A nanobody against the manganese transport regulator

This site on the manganese transport regulator mixes nonpolar side chains, including leucine, valine and proline, with histidines and exposed backbone. A binder must fit both kinds of surface while paying for any water it strips from polar groups. All structures and outcomes here were computed, so each change in binding is a prediction rather than a measurement.

Target sequence: MGLSASHEDYLRAIWKLGEWQEKPVTPGDLTRTLGLSPSTVSEGVQRLVSMGLVRHARYGNISLTEAGRDEAARMVRIHRLIETGLMTIFGYSWDEVHDEAEHLEHAVSATFVERLDAALGHPRHDPHGDPIPRPDGSLPEDENAVSLGSLGPGEAGVVHRVDDADSAVLKELAGIGLVPGARVSVADVKRGLGLMRVSTPQTSADISLSVADAVSVTH

Starting nanobody: EVQLVESGGGVVQPGRSLRLSCAASGFTFQISVMHWVRQAPGKGLEWIGWIFMYGQTNYNPSLKSLVTISRDDSTNTLYLQMNSLRAEDTAIYYCARGGGGLLLSLIDYWGKGTLVTVSS

Predicted starting complex, target first:
């Protein structure tokens, strides 16, 4: 089924927001994520509702229907495979892959995606730790993960995923070793100042709690 | 500065196994794509495979059953395990960093290499 690039962007954004937040997705979340006006988002969501891909509750909540979830999973798979290929095949940096994948994801054919997956050795995770949906839309088995920002002093974990929305944040994280697979421990939390002191094998650093919330960890 | 230092090479008898190491420094190892590449005497470069985050690997199909690449992100060390070595596995083995494992020209840093000689 051929969806417009705009519809595909909405579906992938709804999926991504649901991965990172427990609260329901709202039109405001989409406005911020897609960089569109509120009226443009409202029209886009209405079109997706009419297509049977999205539900929009009267209280502002947005969710995927079963059909919407299938289409979102397809787009998420394409995006995450492209990110992986850009880094492993073409030498893009960790912080560059997201923007390029957004440009490419709407143009590729199913044949290209299948051959990319095979050429990459059927990866299960992308450069930021995000699970890559299988062709049937299923995910690799999830581990219970929590926000780094929710940990207290003396707690530790292994970085599971990082939010790839902001390339400047990704550069900061790489610079201090807060990358998927790395061990991290929390030395101190000063919530009144919005800061957390963390230690990685690479260094010890103060990070903002907003940066800490871009990182998920497992125990 | 980026440094890649291979070790573990030497003379080994056919049929034996050998594990090579590569000590990495000067960059964020955990998110880097790391490669092993070899060059037999008088031959061109042959890509062995890459390893990516979470231990995800991809191998040259002709070598896939003979080798295993692994990494230890706590010590910034890359490993190549080679089994059932044969005389044709005699080569200089290089550790390398960068994207483009299929396009070796896109690798941006190479180690000095370590020589493995398989002979009786």
């Amino acid at each position: 089924m051929g969806l417009s690039a705009s519809h595909e962007d909405y579906l992938r954004a709804i999926w991504k927001l649901g991965e990172w937040q427990e609260k329901p997705v709202t039109p405001g979340d989409l406005t911020r994520t897609l960089g569109l006006s509120p009226s443009t988002v409202s029209e886009g969501v209405q079109r997706l509702v009419s297509m049977g891909l999205v539900r929009h509750a009267r209280y502002g909540n947005i969710s995927l229907t079963e059909a919407g979830r299938d289409e979102a999973a397809r787009m998420v798979r394409i995006h995450r495979l492209i990110e992986t290929g850009l880094m492993t095949i073409f030498g893009y940096s960790w912080d560059e892959v997201h923007d390029e994948a957004e440009h490419l994801e709407h143009a590729v054919s199913a044949t290209f995606v299948e051959r990319l997956d095979a050429a990459l050795g059927h990866p299960r995770h992308d450069p930021h730790g995000d699970p890559i949906p299988r062709p049937d839309g299923s995910l690799p088995e999830d581990e219970n993960a929590v926000s780094l920002g929710s940990l207290g002093p003396g707690e530790a974990g292994v970085v599971h995923r990082v939010d790839d929305a902001d390339s400047a944040v990704l550069k900061e994280l790489a610079g201090i070793g807060l990358v998927p697979g790395a061990r991290v421990s929390v030395a101190d939390v000063k919530r009144g100042l919005g800061l957390m002191r963390v230690s990685t094998p690479q260094t010890s650093a103060d990070i903002s709690l907003s940066v800490a919330d871009a990182v998920s960890v497992t125990h | 500065e980026v440094q890649l230092v291979e070790s573990g090479g030497g003379v080994v008898q056919p049929g034996r196994s050998l594990r090579l190491s590569c000590a990495a420094s000067g960059f964020t190892f955990q998110i880097s794509v790391m490669h092993w590449v070899r060059q037999a005497p008088g031959k061109g470069l042959e890509w062995i495979g890459w390893i990516f985050m979470y231990g995800q690997t991809n191998y040259n199909p002709s070598l896939k059953s003979l080798v295993t690449i692994s990494r230890d992100d706590s010590t910034n060390t890359l490993y190549l395990q080679m089994n059932s070595l044969r005389a044709e596995d005699t080569a200089i083995y290089y550790c390398a960093r960068g994207g483009g494992g299929l396009l070796l020209s896109l690798i941006d840093y190479w180690g000095k290499g370590t020589l493995v000689t398989v002979s009786s």

Residues are numbered sequentially along each chain, not by an antibody scheme. Every mutation was made in the nanobody, and each mutant was built from and compared with the incumbent, the best design so far, which changed only where stated.

1. With p.Tyr54Gly and p.Asn58Ile, both in CDR2, predicted binding was much weaker. Tyr54 had rested against target His125, Gly129 and Pro180 and hydrogen-bonded to the His160 backbone, while Asn58 had bonded to the backbone of target Ala119. The mutant had no reliable pose. Losing the ring was plausibly costly, but the two effects were not separated.

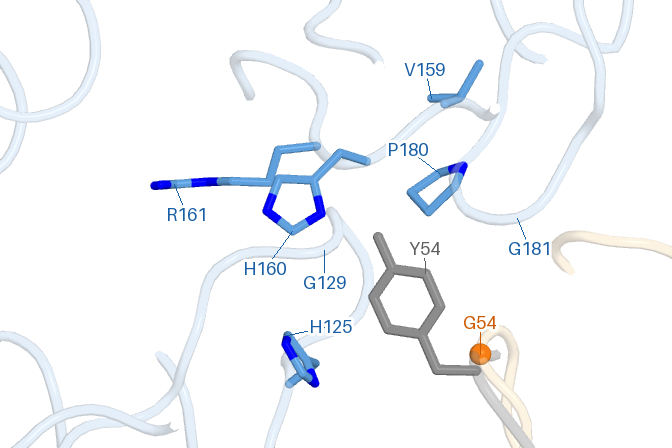
The p.Tyr54Gly mutation laid onto the incumbent's pose, with the old side chain gray, the new residue orange, and target residues including His125, His160 and Pro180 blue. Each close-up shows one of several predicted models, with close polar atoms joined by dashes; the discussion ignores those that don't recur across predictions.

2. In CDR3, p.Gly100Trp weakened predicted binding. Gly100 had shared a backbone-to-backbone hydrogen bond with target Thr88. A bulky indole may have prevented so close an approach, although the mutant could not be placed with confidence.

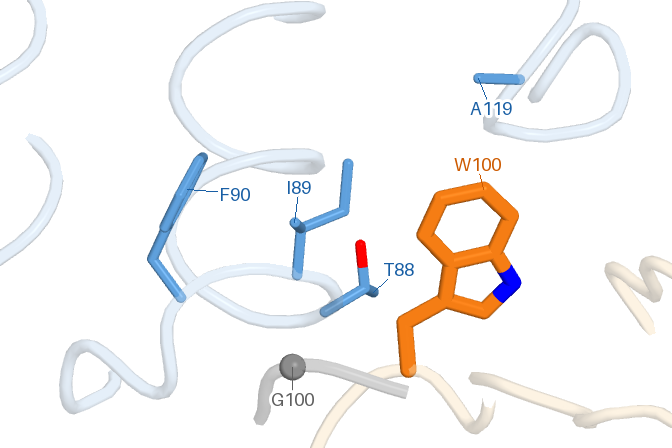
The p.Gly100Trp mutation beside target Thr88, Ile89 and Phe90.

3. The CDR2 pair p.Met53Val and p.Gln56Tyr gave weaker predicted binding. Met53 had lain against target Pro127 and Pro180, and Gln56 had touched target Pro123 and hydrogen-bonded to the Arg124 and His125 backbone. The new contacts were uncertain, but valine's shorter reach or the missing amide could have been responsible.

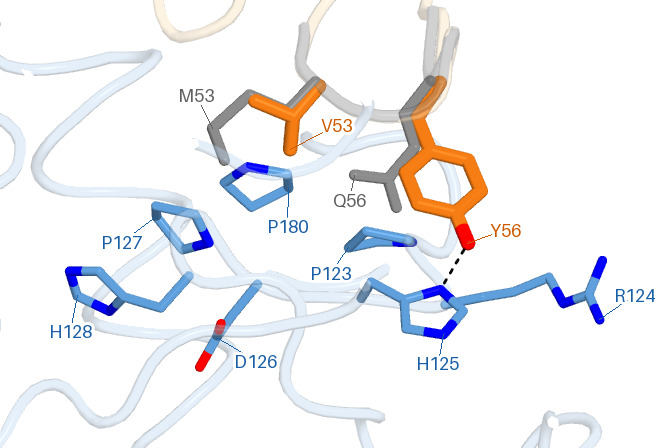
The p.Met53Val and p.Gln56Tyr mutations near target Pro123, Pro127 and Pro180.

4. Predicted binding was weaker with p.Gly100Phe. No dependable pose showed what became of the backbone bond to target Thr88. As with tryptophan, the loop may have needed glycine's small size or conformational freedom.

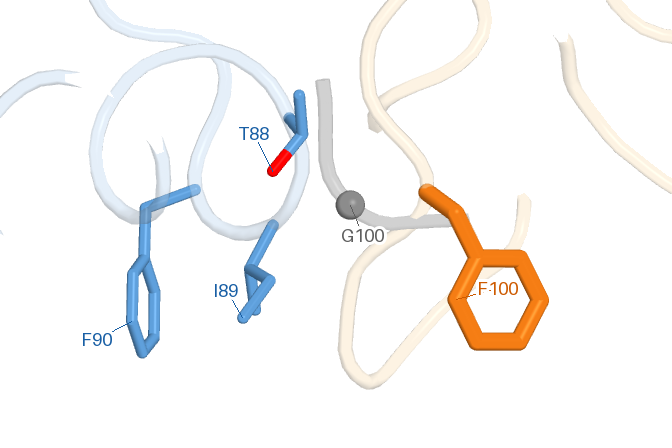
The p.Gly100Phe mutation beside target Thr88, Ile89 and Phe90.

5. Combining p.Met53Tyr with p.Tyr54Asn made predicted binding far weaker. The original residues had together covered target His125, Pro127, Gly129 and Pro180. The mutant's placement was unresolved, but a ring at position 53 apparently could not stand in for that arrangement.

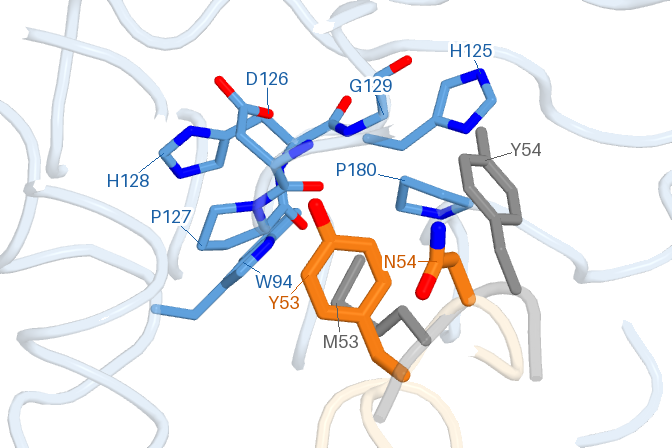
The p.Met53Tyr and p.Tyr54Asn mutations laid onto the incumbent's pose, near target His125, Pro127 and Pro180.

6. On its own, p.Phe52Ile in CDR2 led to weaker predicted binding. Phe52 had nestled against target Met87, Thr88 and Pro127, whereas the mutant found no convincing position. Since isoleucine is also hydrophobic, the ring's breadth and shape probably mattered.

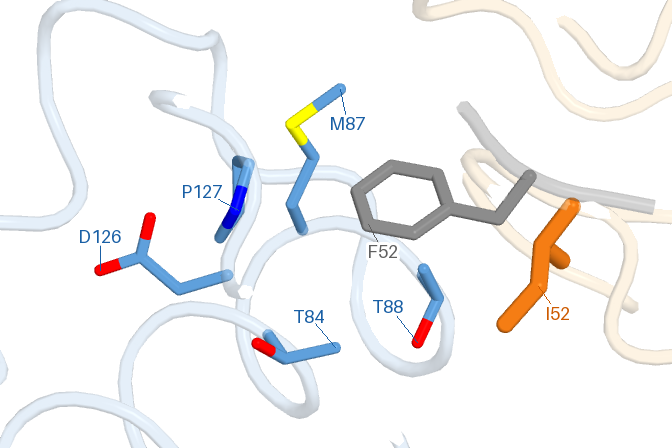
The p.Phe52Ile mutation among target Met87, Thr88 and Pro127.

7. The mutant carrying p.Thr28Tyr in CDR1 and p.Trp50Leu in CDR2 showed much weaker predicted binding. Thr28 had hydrogen-bonded to the backbone of target Ala174, and Trp50 had spanned target Thr88 and Leu120. Leucine may have been too small or tyrosine too large, and no trustworthy pose distinguished these possibilities.

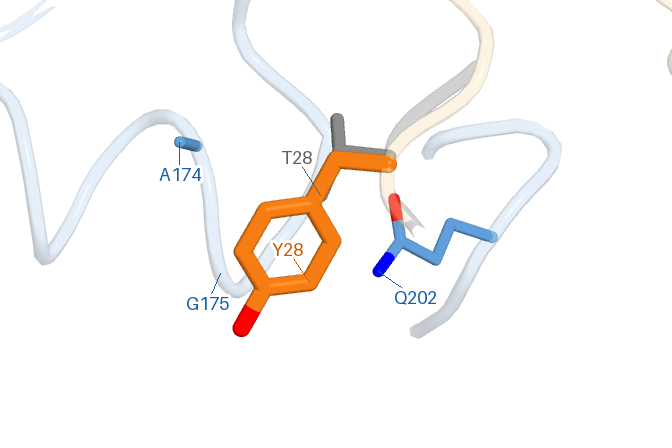
The p.Thr28Tyr mutation laid onto the incumbent's pose, near target Ala174, Gly175 and Gln202.

8. After p.Gly99Tyr in CDR3, predicted binding was weaker. Gly99 had only grazed target Met87, Thr88, Ile89 and Gly91, so lost contacts explained little. The new geometry was uncertain, though a ring might have crowded or reshaped the loop.

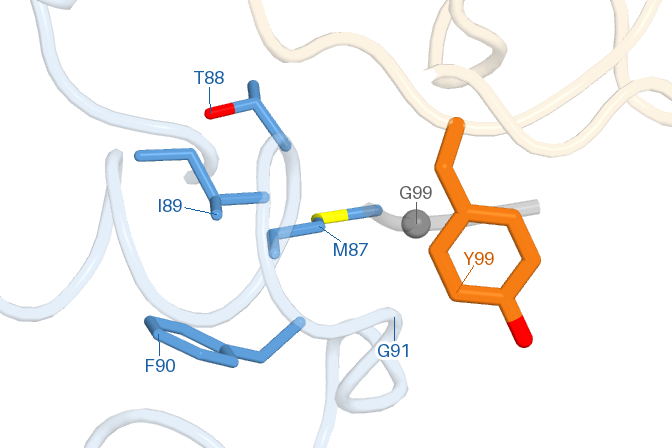
The p.Gly99Tyr mutation beside target Met87 through Gly91.

9. Together, p.Thr28Ile and p.Asn58Val made predicted binding stronger. Hydrogen bonds to the backbone of target Ala174 and Ala119 gave way to packing, with Ile28 against target Ala174 and Val179, and Val58 against target Leu120. Binder Gln56 also lost its bond to target His125. Burying nonpolar surface seemingly outweighed these losses, although neither mutation could be credited alone. This mutant became the incumbent.

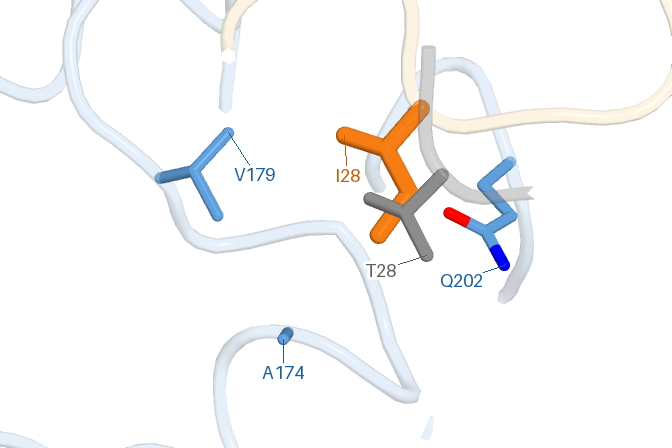
The p.Thr28Ile mutation near target Ala174, Val179 and Gln202.

10. Predicted binding became far weaker with p.Gln56Arg and the reversion p.Val58Asn. In the incumbent, Gln56 had touched target Pro123 and bonded to the backbone of target Leu120, the residue against which Val58 lay. The mutant lacked a reliable pose. A long, charged arginine may have fitted poorly, and asparagine may have given up useful packing.

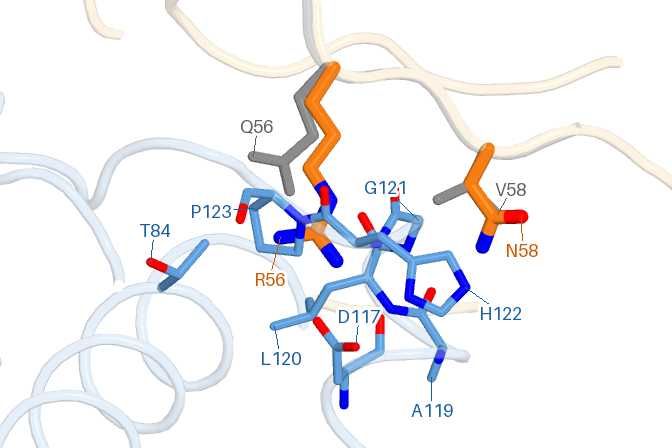
The p.Gln56Arg and p.Val58Asn mutations laid onto the incumbent's pose, near target Ala119, Leu120 and Pro123.

11. Tried alone, p.Tyr54Gly weakened predicted binding. It removed the ring that had covered target His125, Gly129 and Pro180, along with the hydrogen bond to His160, and left the complex poorly defined. The side chain evidently contributed, through its ring, its hydroxyl or both.

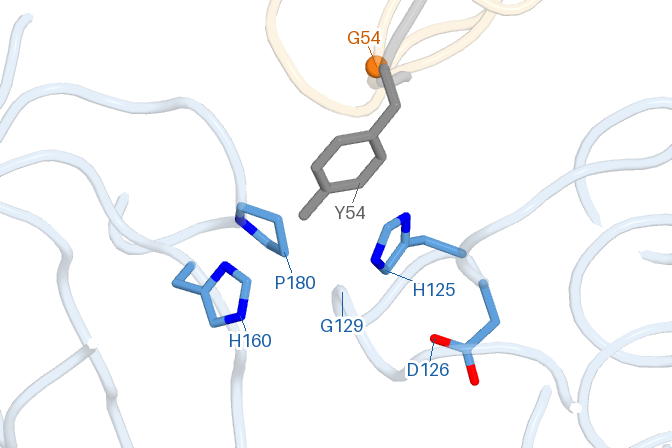
The p.Tyr54Gly mutation near target His125, Gly129, His160 and Pro180.

12. With p.Tyr54Phe, predicted binding was stronger. Phe54 kept the packing against target His125, Gly129 and Pro180 but lost the bond to the His160 backbone. The ring thus appeared to be the useful part, and the hydroxyl may not have repaid the cost of leaving water. Phe54 joined Ile28 and Val58 in the incumbent.

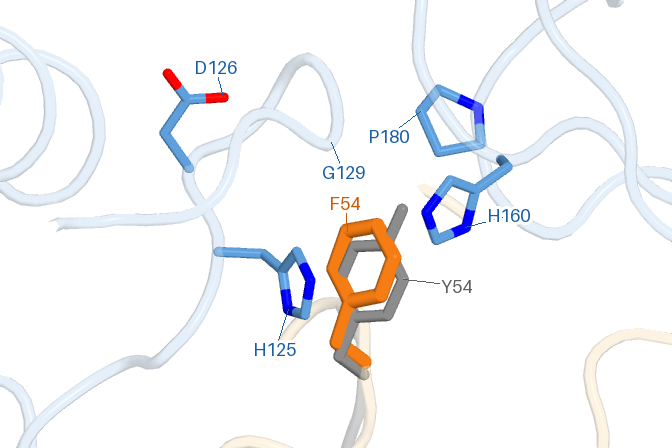
The p.Tyr54Phe mutation near target His125, Gly129, His160 and Pro180.

13. Pairing p.Val58Tyr with p.Gly99Leu produced weaker predicted binding. Leu99 gained a contact with target Gly91, where glycine had made no steady contact. However, Tyr58 only brushed target Ala118 and Ala119 instead of resting on Leu120, and binder Trp50 lost its packing against target Thr88. The added bulk seemed to disturb more than it supplied.

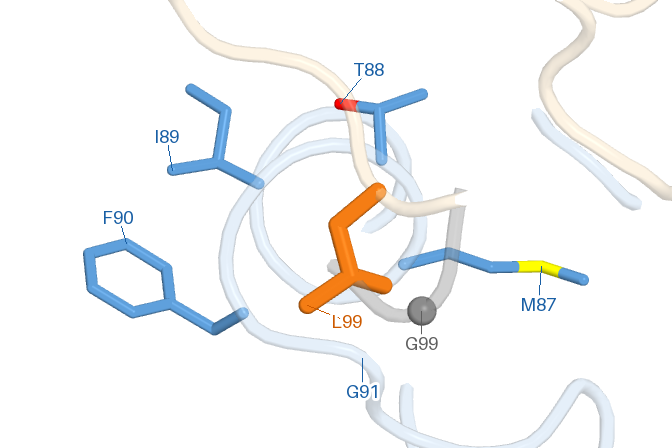
The p.Gly99Leu mutation beside target Met87 through Gly91.

14. For p.Met53Ile with p.Gln56Asn, predicted binding was much weaker. Met53 had contacted target Pro127 and Pro180, while Gln56 by then only leaned on target Pro123. No credible pose emerged. Branched isoleucine may have fitted the prolines less well than flexible methionine, or the shorter amide may have been at fault.

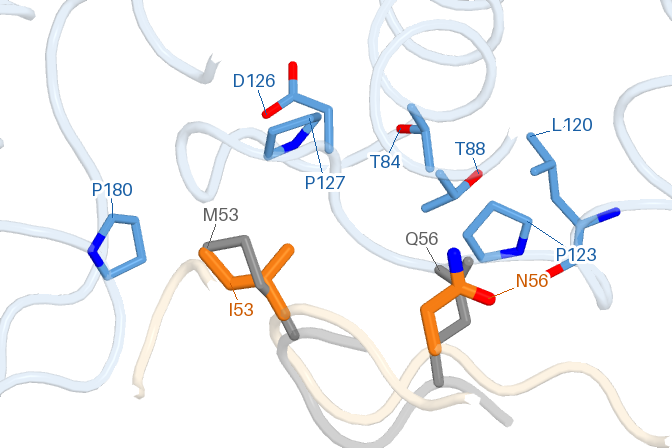
The p.Met53Ile and p.Gln56Asn mutations near target Pro123, Pro127 and Pro180.

15. The CDR2 combination of p.Gln56Asn and p.Thr57Ser gave stronger predicted binding. Asn56 kept the contact with target Pro123 and added a hydrogen bond to the Leu120 backbone, while position 57 skimmed target Gly121 both before and after. The bond was a plausible cause, though serine may have contributed. The result also pointed to Ile53 as the likelier problem in the previous mutant. Both mutations entered the incumbent.

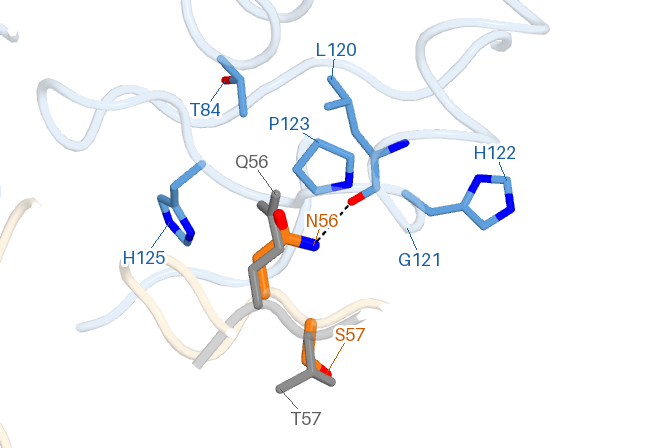
The p.Gln56Asn and p.Thr57Ser mutations beside target Leu120, Gly121 and Pro123.

16. In CDR1, p.Gln30His left predicted binding far weaker. Gln30 had rested on target Gly181, whereas His30 lay against target Val179 and Ala182. That exchange did not explain so large a loss.

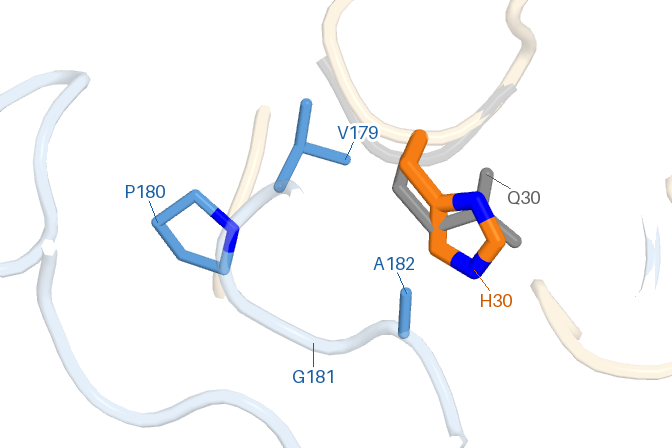
The p.Gln30His mutation beside target Val179 through Ala182.

17. Introducing p.Phe54Ser and p.Gly100Tyr greatly weakened predicted binding. Phe54 had covered target His125, Gly129, His160 and Pro180, while Gly100 by then only skirted target Thr88 through Gly91. The mutant could not be placed reliably. Removing the ring at 54 and adding one at 100 had each been unfavorable before, so both probably contributed.

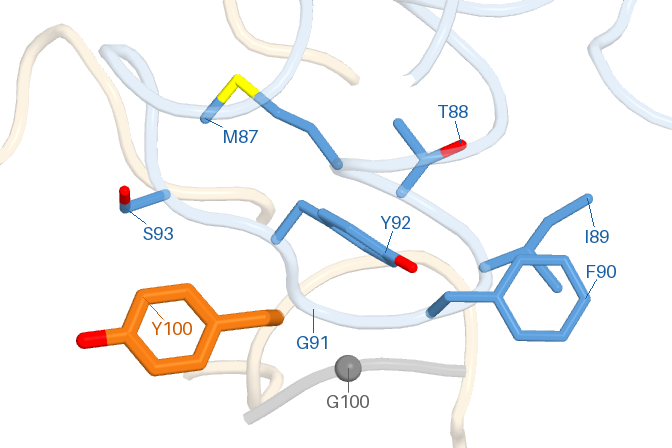
The p.Gly100Tyr mutation laid onto the incumbent's pose, beside target Met87 through Ser93.

18. Predicted binding was weaker after p.Asn56Ser. Asn56 had bonded to the backbone of target Leu120 and packed against Pro123, but Ser56 made only glancing contact with target Leu120, Pro123 and Arg124. Serine was probably too short to do the amide's work.

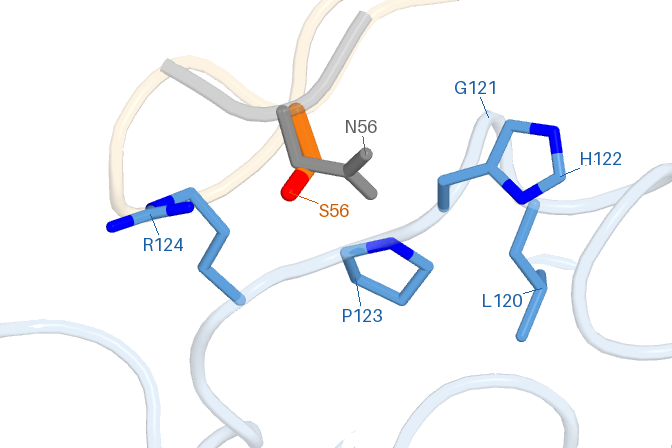
The p.Asn56Ser mutation beside target Leu120 through Arg124.

The best design overall was mutant 15, carrying p.Thr28Ile, p.Tyr54Phe, p.Gln56Asn, p.Thr57Ser and p.Asn58Val. Its predicted binding was far stronger than the starting nanobody's, and its interface was modelled with confidence.

Final sequence: EVQLVESGGGVVQPGRSLRLSCAASGFIFQISVMHWVRQAPGKGLEWIGWIFMFGNSVYNPSLKSLVTISRDDSTNTLYLQMNSLRAEDTAIYYCARGGGGLLLSLIDYWGKGTLVTVSS

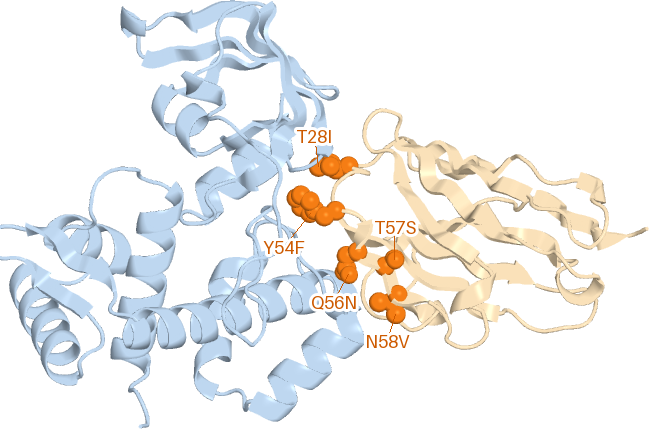
The whole final complex, with the target pale blue, the binder pale orange and side chains that differ from the start as orange spheres.

For this target, the predictions favored a largely nonpolar CDR2 surface. Binder Trp50 covered target Thr88 and Leu120, and Phe52 met target Thr84, Met87, Thr88 and Pro127. Flexible Met53 lay on target Pro127 and Pro180, beside a ring without a hydroxyl at binder position 54. A short amide at 56 reached the target backbone, while branched hydrophobic residues at 28 and 58 were favored as a pair. Binder Ile31 and Val33 added packing, and Gly101 made backbone hydrogen bonds with target Thr88 and Ile89, but these positions were never varied.

The predictions disfavored losing the binder's rings at 52 and 54, putting rings in place of Gly99 or Gly100, and using histidine at 30 or serine at 56. Replacing Trp50 or Met53 also went with weaker predicted binding, although those residues were only ever changed alongside another.